The surface this nanobody covers on ChaB, a cation transport regulator from Alphaproteobacteria, is mostly helical, with adjoining loops and the start of the chain, and it mixes nonpolar and charged side chains.

Target sequence: MTFRRNTELPESVKRCLPSPAQDIYRSAFNHTWQACRSPEARQALQRERLAHKVAWAAVRRRYEPDDGGWRPKH

Starting nanobody: EVQLVESGGGVVQPGGSLRLSCAASGFIYSDPAYAWYRQAAGIERELIASILVSGRAYYVDSVKGRFTISRDNSENTMYLQMNSLRAEDTGLYYCARLEIYSDRDFYWGQGTLVTVSS

Folding the sequences together gives this model.
């Protein structure tokens, strides 16, 4: 499972993040998902959890919360 | 407050069917991943099915072809259709919900009991 366009991202991500942060999220998610080559259901759930955690960590390196949204750090 | 409530458990004969529901309330964002776990007496809770944020479903081998996970995000509800039930499917079935904007682990329901017996 990968997101080919930002429009495919989860609604909470699209609602909260500006487009450049969505690019970071999508890239980090897809890279993490593809690096984990696990076919089993248990591993698929853990694989998705990890990919979301890495994607949010990547966003948080460059962006910070701001009144219901996110903005670049200074 | 956030809450997950399972329902639809009960007693059925082998070969029977049940449909479990997991109703979510109090969550601000509506892009969940969900999973069903089951726990037999004296055993750790085991994952049996998951439905990812994309809507893609995954199953453990022991339930493939018999169980179907689905969701209705407009109703904040997740389902498990269980067909061709067997005695080894007996257990307490838990709904789990993943919050994708957080580092947090799953939120859990309290469980619904499924008993498959003659």
């Amino acid at each position: 499972m990968t997101f080919r366009r930002n429009t495919e991202l989860p609604e909470s991500v699209k609602r909260c993040l500006p487009s450049p942060a969505q690019d970071i999220y999508r890239s980090a998610f897809n890279h993490t998902w593809q690096a984990c080559r696990s076919p089993e259901a248990r591993q698929a759930l853990q694989r998705e959890r990890l990919a979301h955690k890495v994607a949010w960590a990547a966003v948080r390196r460059r962006y910070e919360p701001d009144d219901g949204g996110w903005r670049p750090k200074h | 407050e956030v809450q997950l409530v399972e329902s639809g458990g009960g007693v059925v004969q082998p070969g029977g069917s049940l449909r479990l529901s997991c109703a979510a309330s109090g969550f601000i964002y509506s892009d969940p991943a969900y999973a069903w776990y089951r726990q037999a007496a004296g055993i750790e809770r085991e994952l049996i099915a998951s439905i990812l944020v994309s809507g893609r479903a995954y199953y453990v081998d022991s339930v493939k072809g018999r169980f179907t996970i689905s969701r209705d995000n407009s109703e904040n509800t997740m389902y498990l259709q269980m067909n061709s039930l067997r005695a080894e499917d007996t257990g307490l079935y838990y709904c789990a919900r993943l919050e994708i904007y957080s580092d947090r682990d799953f939120y859990w329901g309290q469980g619904t009991l499924v008993t498959v017996s003659s």

Residues are numbered sequentially along each chain, not by an antibody scheme. At the start, the binder's CDR1 loop lay against target Pro10 to Ser12, CDR2 reached from target Met1 to the helix bearing Ala41 and Glu48, and CDR3 followed that helix from Leu45 to Trp56. All structures and effects on binding were computed, not measured. Each variant was made from, and compared with, the best nanobody so far, called the parent.

## Variant 1: p.Tyr29Phe

In CDR1, Tyr29 rested against target Ser12. Removing its hydroxyl was predicted to be neutral, and the parent was kept. Phe29 only grazed target Arg15, while binder Asp103 gained a salt bridge to target Arg60. The original contact probably contributed little.

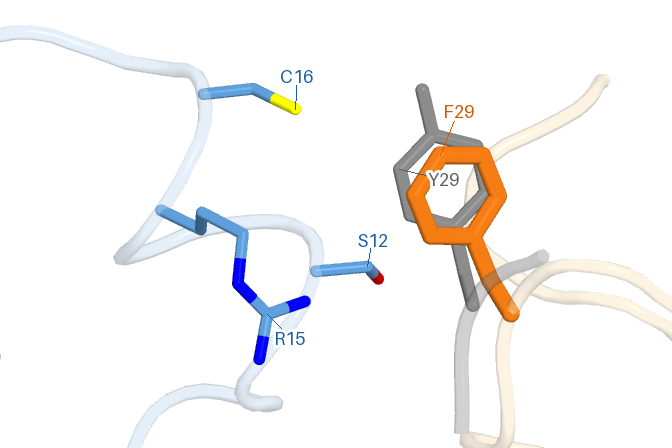
Position 29 in p.Tyr29Phe, with the old side chain gray, the new one orange, and target Ser12, Arg15 and Cys16 blue. Throughout, dashed lines are the polar contacts of just the one model drawn; the text follows the consensus of the predictions, so the two can differ.

## Variant 2: p.Val53Ala

Val53 in CDR2 touched target Pro10 and Glu48, and its backbone hydrogen-bonded to Glu48. The alanine variant was a poorer predicted binder. It could not be placed reliably on the target, but losing two methyl groups may have left this spot underfilled.

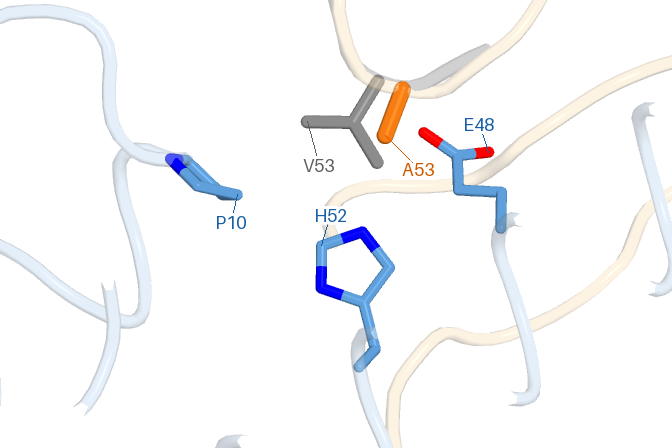
The p.Val53Ala edit beside target Pro10, Glu48 and His52.

## Variant 3: p.Tyr58Arg

Tyr58 in CDR2 lay over target Ala41 and Ala44. Arginine here was predicted to diminish binding. No dependable arrangement of the complex emerged, though two alanines plausibly suit a flat ring better than a flexible, charged chain.

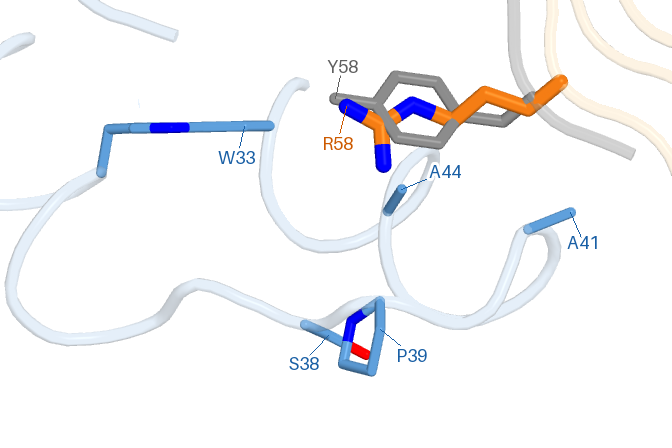
The p.Tyr58Arg edit with target Trp33, Pro39, Ala41 and Ala44.

## Variant 4: p.Ser54Asn

Ser54, also in CDR2, contacted target Met1. The change to asparagine was a predicted gain, and this variant became the parent. Asn54 still met Met1, while binder Leu52 lost its contact with target Glu48. The larger amide may fit the end of the target chain better, but the contacts do not explain the gain.

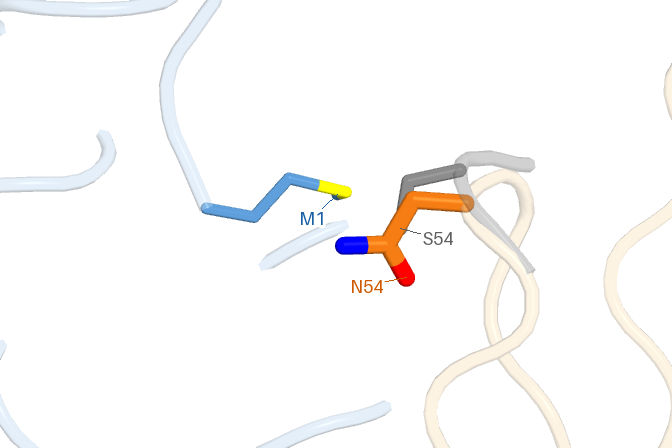
The p.Ser54Asn edit next to target Met1.

## Variant 5: p.Leu52Phe, p.Tyr58Met and p.Ile100Leu

In CDR2, Leu52 nestled among target Trp33, Ala44 and Leu45, and Tyr58 covered target Ala41 and Ala44. In CDR3, Ile100 touched target Pro10 and His52, with a backbone hydrogen bond to Trp56. Together the edits gave a large predicted loss, with no trustworthy bound structure. All the new side chains were nonpolar, which suggests a problem of shape, though no single edit can be blamed.

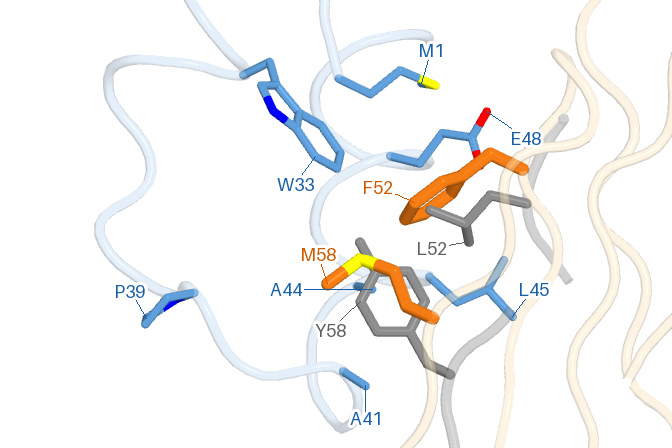
The p.Leu52Phe and p.Tyr58Met edits among target Trp33, Ala41, Ala44 and Leu45.

## Variant 6: p.Asp31His, p.Tyr101Leu and p.Asp103Trp

Asp31 in CDR1 sat against target Pro10 and Glu11, hydrogen-bonding to the backbone of Glu11 and Ser12 and to the Ser12 side chain. In CDR3, Tyr101 leaned on target Trp56, and Asp103 just reached target Lys53. The combination was predicted to be deleterious, and its geometry was uncertain. Disruption of the Asp31 hydrogen bonds is one possible cause, but it was not tested separately.

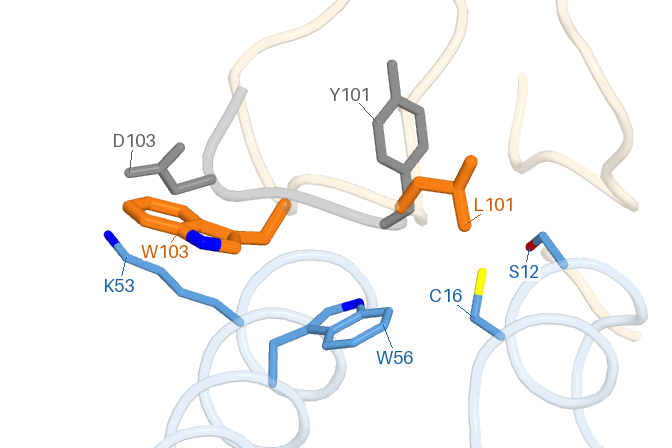
The p.Tyr101Leu and p.Asp103Trp edits with target Ser12, Cys16, Lys53 and Trp56.

## Variant 7: p.Leu52Tyr

This time Leu52, which contacted target Trp33, Ala44 and Leu45, was changed alone. The variant was a far poorer predicted binder and could not be positioned with confidence. A rigid aromatic ring may be too bulky for this nonpolar niche, which would also fit the result with phenylalanine in variant 5.

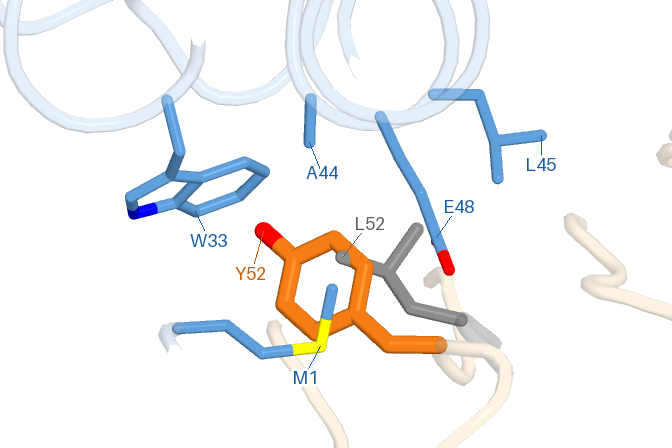
The p.Leu52Tyr edit amid target Trp33, Ala44, Leu45 and Glu48.

## Variant 8: p.Tyr59Trp, p.Leu98Gln and p.Ile100Met

Tyr59 in CDR2 brushed target Ala41. In CDR3, Leu98 lay against target Arg49, and Ile100 engaged target Pro10, His52 and Trp56. These edits were predicted to diminish binding sharply. No reliable contacts could be read. A polar amide at position 98 or a more flexible chain at 100 might have loosened CDR3 packing, but the tryptophan could also have contributed.

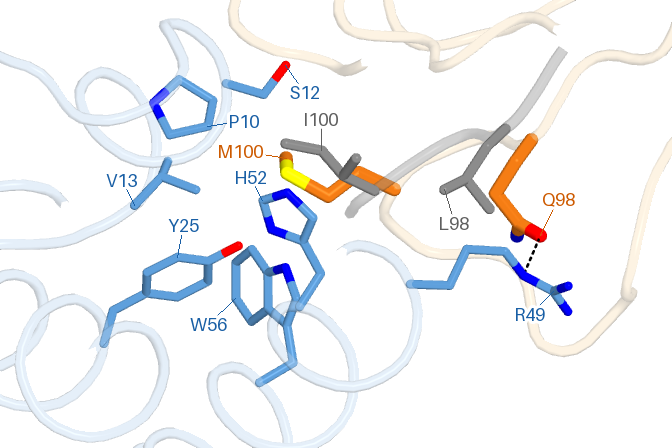
The p.Leu98Gln and p.Ile100Met edits near target Pro10, Arg49, His52 and Trp56.

## Variant 9: p.Val53Met

In the parent, Val53 met target Glu48 through packing and a backbone hydrogen bond. Methionine was predicted to boost binding and was carried forward alongside Asn54. Met53 kept the hydrogen bond and reached target Met1, Phe3 and Pro10. Binder Tyr29, Tyr101 and Asp105 also gained packing against target Arg15, Cys16 and Arg49, respectively. Given the loss with alanine, a longer nonpolar side chain seems to fill this hydrophobic patch better.

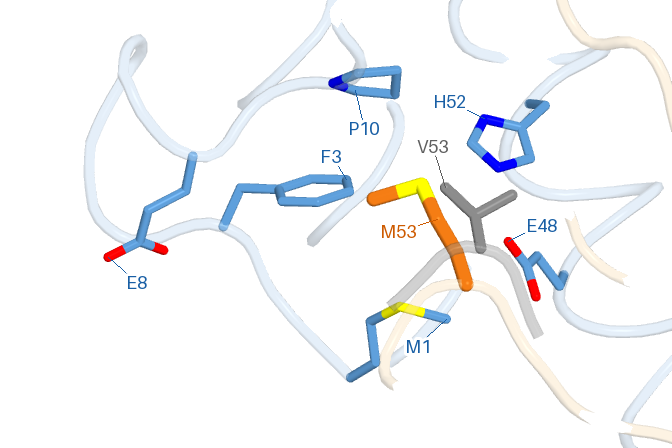
The p.Val53Met edit with target Met1, Phe3, Pro10 and Glu48.

## Variant 10: p.Ser50Arg, p.Tyr59Trp and p.Leu98Ile

Ser50 in CDR2 touched target Leu45, Tyr59 skimmed target Ala41, and Leu98 rested on target Arg49. Replacing all three brought a large predicted loss and left the binding mode unresolved. Arginine may have been hard to accommodate where a small serine faced the helix, although its effect cannot be separated from the others.

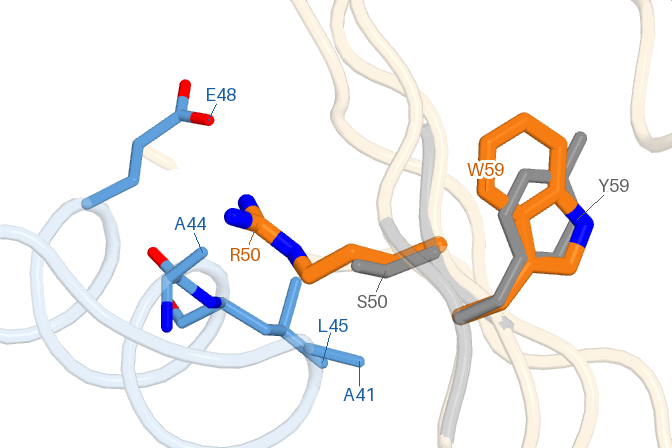
The p.Ser50Arg and p.Tyr59Trp edits, with the variant overlaid on the parent's pose, near target Ala41, Ala44, Leu45 and Glu48.

## Variant 11: p.Leu98Val

Leu98, lying against target Arg49, was now shortened on its own. The edit was predicted to be strongly deleterious, and no credible placement was obtained. Valine branches closer to the backbone and reaches less far, so it may have failed to maintain the packing in this particular parent.

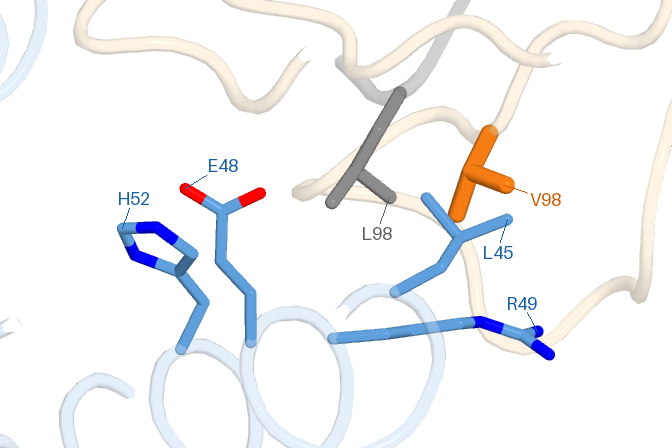
The p.Leu98Val edit beside target Leu45, Glu48, Arg49 and His52.

## Variant 12: p.Asp105Glu

Asp105 in CDR3 lay against target Arg49 and formed a salt bridge with it. Lengthening it by one methylene left predicted binding about the same, so the parent stayed. Glu105 instead paired with target Arg42 and hydrogen-bonded to Gln46. Among other changes, binder Ala33 and Ser50 gained hydrogen bonds, while Ile100 and Tyr101 lost their contacts with target Pro10 and Cys16. These exchanges may have roughly cancelled.

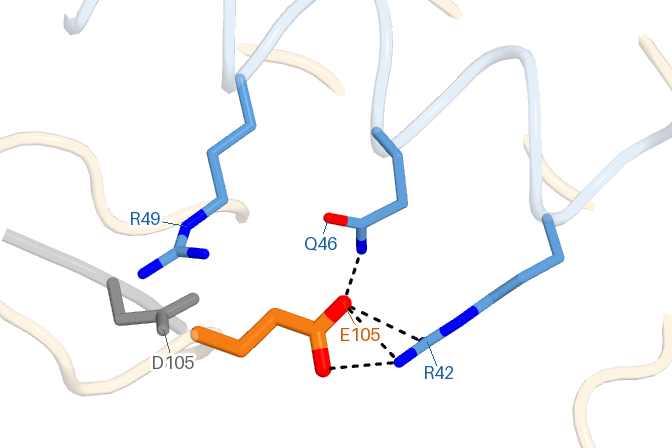
The p.Asp105Glu edit, with the parent overlaid on the new pose, near target Arg42, Gln46 and Arg49.

## Variant 13: p.Tyr29Phe, p.Pro32Tyr and p.Asp105Glu

Tyr29 now contacted target Glu11, Ser12 and Arg15, its CDR1 neighbor Pro32 had no stable target contact, and Asp105 paired with target Arg49. The variant was a far better predicted binder, and all three edits passed into the new parent.

Neither Phe29 nor Tyr32 touched the target consistently, while Glu105 engaged target Arg42 and Gln46. The nanobody shifted on the surface: its Ile28 met target Glu11, its framework Tyr37 hydrogen-bonded to target Arg42, and its Ser50 bonded to the backbone of target Ala41. Binder Ile100 let go of target Pro10 and Trp56, and Tyr101 of target Cys16. Removing proline's backbone constraint may have let CDR1 settle differently. The other two edits had each been neutral, but p.Pro32Tyr was never tried alone, so the credit belongs to the combination.

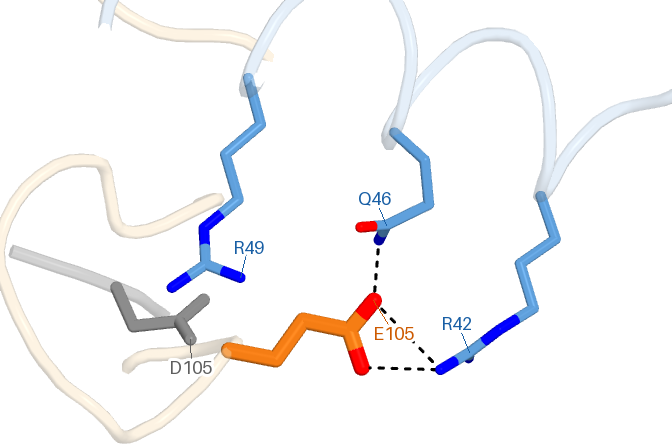
The p.Asp105Glu edit of this variant, with the previous binder superposed on the new pose, beside target Arg42, Gln46 and Arg49.

## Variant 14: p.Met53Lys

Met53 lay against target Met1, Phe3 and Pro10, with its backbone bonded to Glu48. Lysine gave a predicted loss. It retained all those contacts, while at target Arg49 binder Ile100 lost its packing and Arg104 gained a backbone hydrogen bond. Lysine had the reach, but placing its charge among nonpolar groups probably carried a cost in lost hydration.

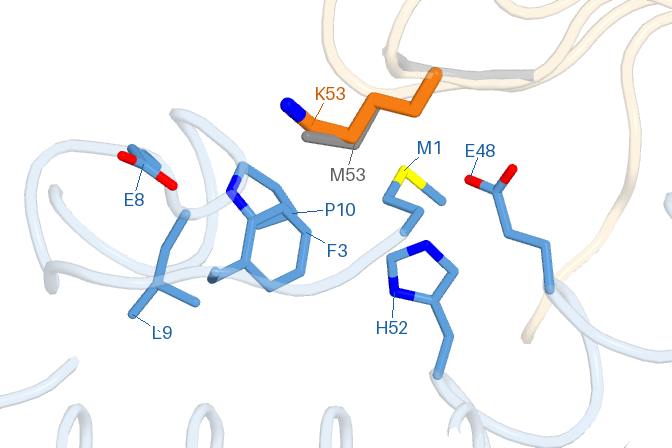
The p.Met53Lys edit among target Met1, Phe3, Pro10 and Glu48.

## Variant 15: p.Leu98Val

In the current parent, Leu98 touched both Leu45 and Arg49 of the target. Valine was predicted to be neutral here and was not adopted. Val98 kept both contacts. Binder Ile100 traded packing on target Arg49 for a backbone hydrogen bond to Lys53, and binder Leu52 and Arg104 gained contacts. The contrast with variant 11 suggests that the shifted nanobody could accommodate a shorter side chain: an edit's effect can depend on its background.

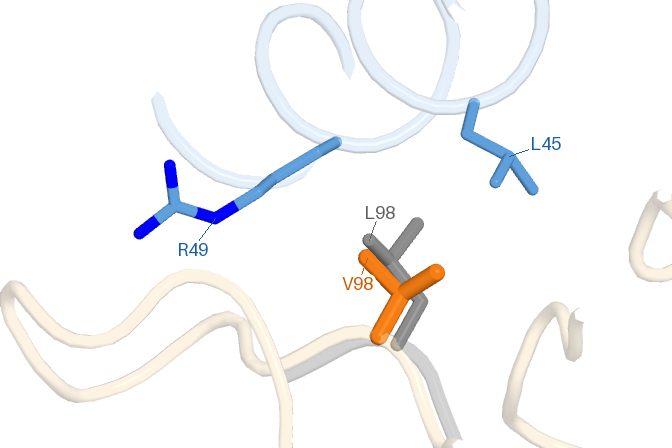
The p.Leu98Val edit with target Leu45 and Arg49.

## Variant 16: p.Tyr101Met

Tyr101 pressed against target Trp56 and hydrogen-bonded to it. Methionine made little difference to predicted binding, and the parent was retained. Met101 made only glancing contact with target Lys53 and Trp56, while binder Arg104 gained a backbone hydrogen bond to target Arg49. Either the tyrosine added little or the new bond made up for it.

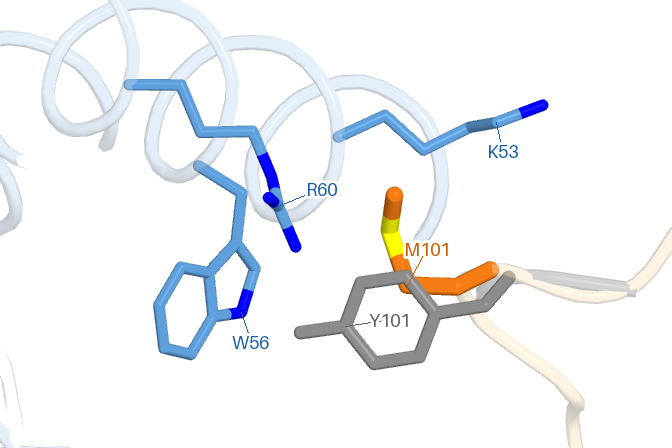
The p.Tyr101Met edit near target Lys53, Trp56 and Arg60.

## Variant 17: p.Leu98Asp, p.Glu99Tyr and p.Glu105Asp

Within CDR3, Leu98 contacted target Leu45 and Arg49, the Glu99 backbone hydrogen-bonded to target Arg49, and Glu105 held target Arg42 and Gln46. This variant was a much poorer predicted binder. Asp98 still touched Leu45 and formed a salt bridge with Arg49, Tyr99 lay on target Arg49 and Lys53, and Asp105 had no lasting partner. Binder Tyr37, Ile100 and Ser102 each lost a contact with one of these target arginines. The new salt bridge apparently could not offset those losses and a charge beside Leu45, though the edits' shares are unknown.

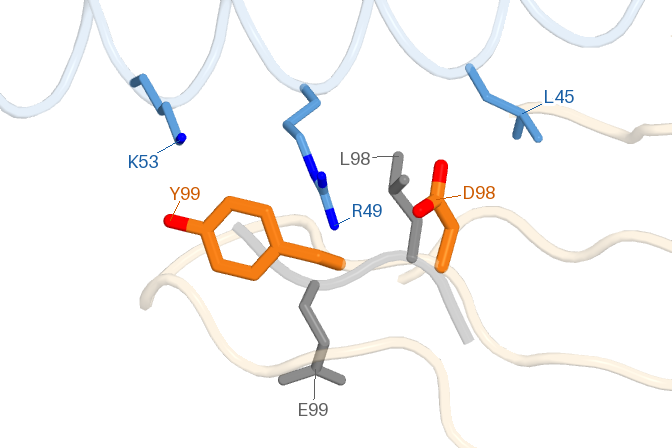
The p.Leu98Asp and p.Glu99Tyr edits beside target Leu45, Arg49 and Lys53.

## Variant 18: p.Glu105Asp

Glu105, bonded to target Arg42 and Gln46, was returned to aspartate on its own. The edit was predicted to be neutral, leaving the parent in place. Asp105 formed a salt bridge with target Arg49, so either acid could find an arginine. This edit alone is therefore unlikely to explain the loss in variant 17.

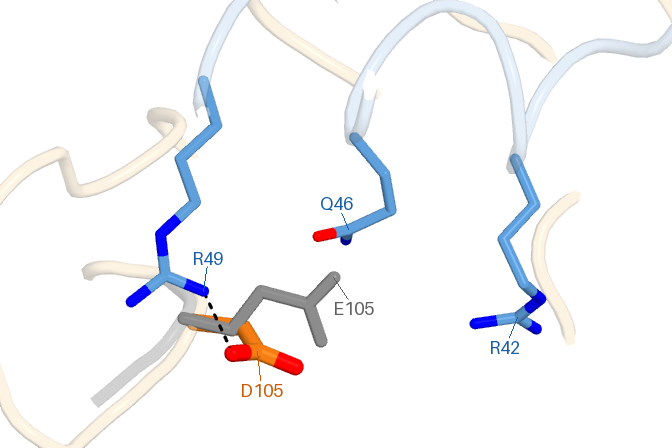
The p.Glu105Asp edit with target Arg42, Gln46 and Arg49.

## What the predictions favor

The best design was variant 13, a far better predicted binder than the start, with a confidently modelled interface. It carried p.Tyr29Phe, p.Pro32Tyr, p.Val53Met, p.Ser54Asn and p.Asp105Glu.

Final nanobody: EVQLVESGGGVVQPGGSLRLSCAASGFIFSDYAYAWYRQAAGIERELIASILMNGRAYYVDSVKGRFTISRDNSENTMYLQMNSLRAEDTGLYYCARLEIYSDREFYWGQGTLVTVSS

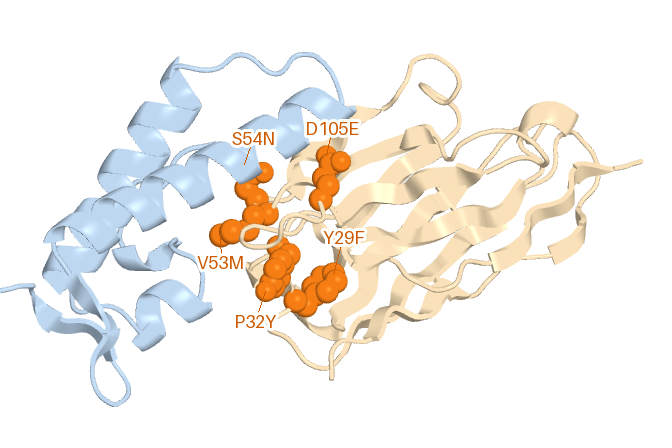
The whole final complex, with the target pale blue, the binder pale orange and side chains that differ from the start as orange spheres.

Against ChaB, the predictions favor well-fitted nonpolar packing from CDR2: methionine at 53 for target Met1, Phe3 and Pro10, leucine at 52 beside target Trp33 and Leu45, and tyrosine at 58 over target Ala41 and Ala44. They also prefer asparagine to serine at 54. In CDR1, Asp31 supplies modelled hydrogen bonds to target Glu11 and Ser12, while Phe29 and Tyr32, introduced along with Glu105, appear to act indirectly, if at all.

In CDR3, the favored design places Leu98 and Ile100 along target Leu45, Arg49 and His52, and either acid at 105 can pair with a target arginine. Position 101 tolerates methionine, whereas valine at 98 was tolerated only after the nanobody shifted. The predictions argue against an aromatic ring at 52, alanine or lysine at 53, and arginine at 58. Polar residues at 98 and arginine at 50 also warrant caution, though they were seen only alongside other edits.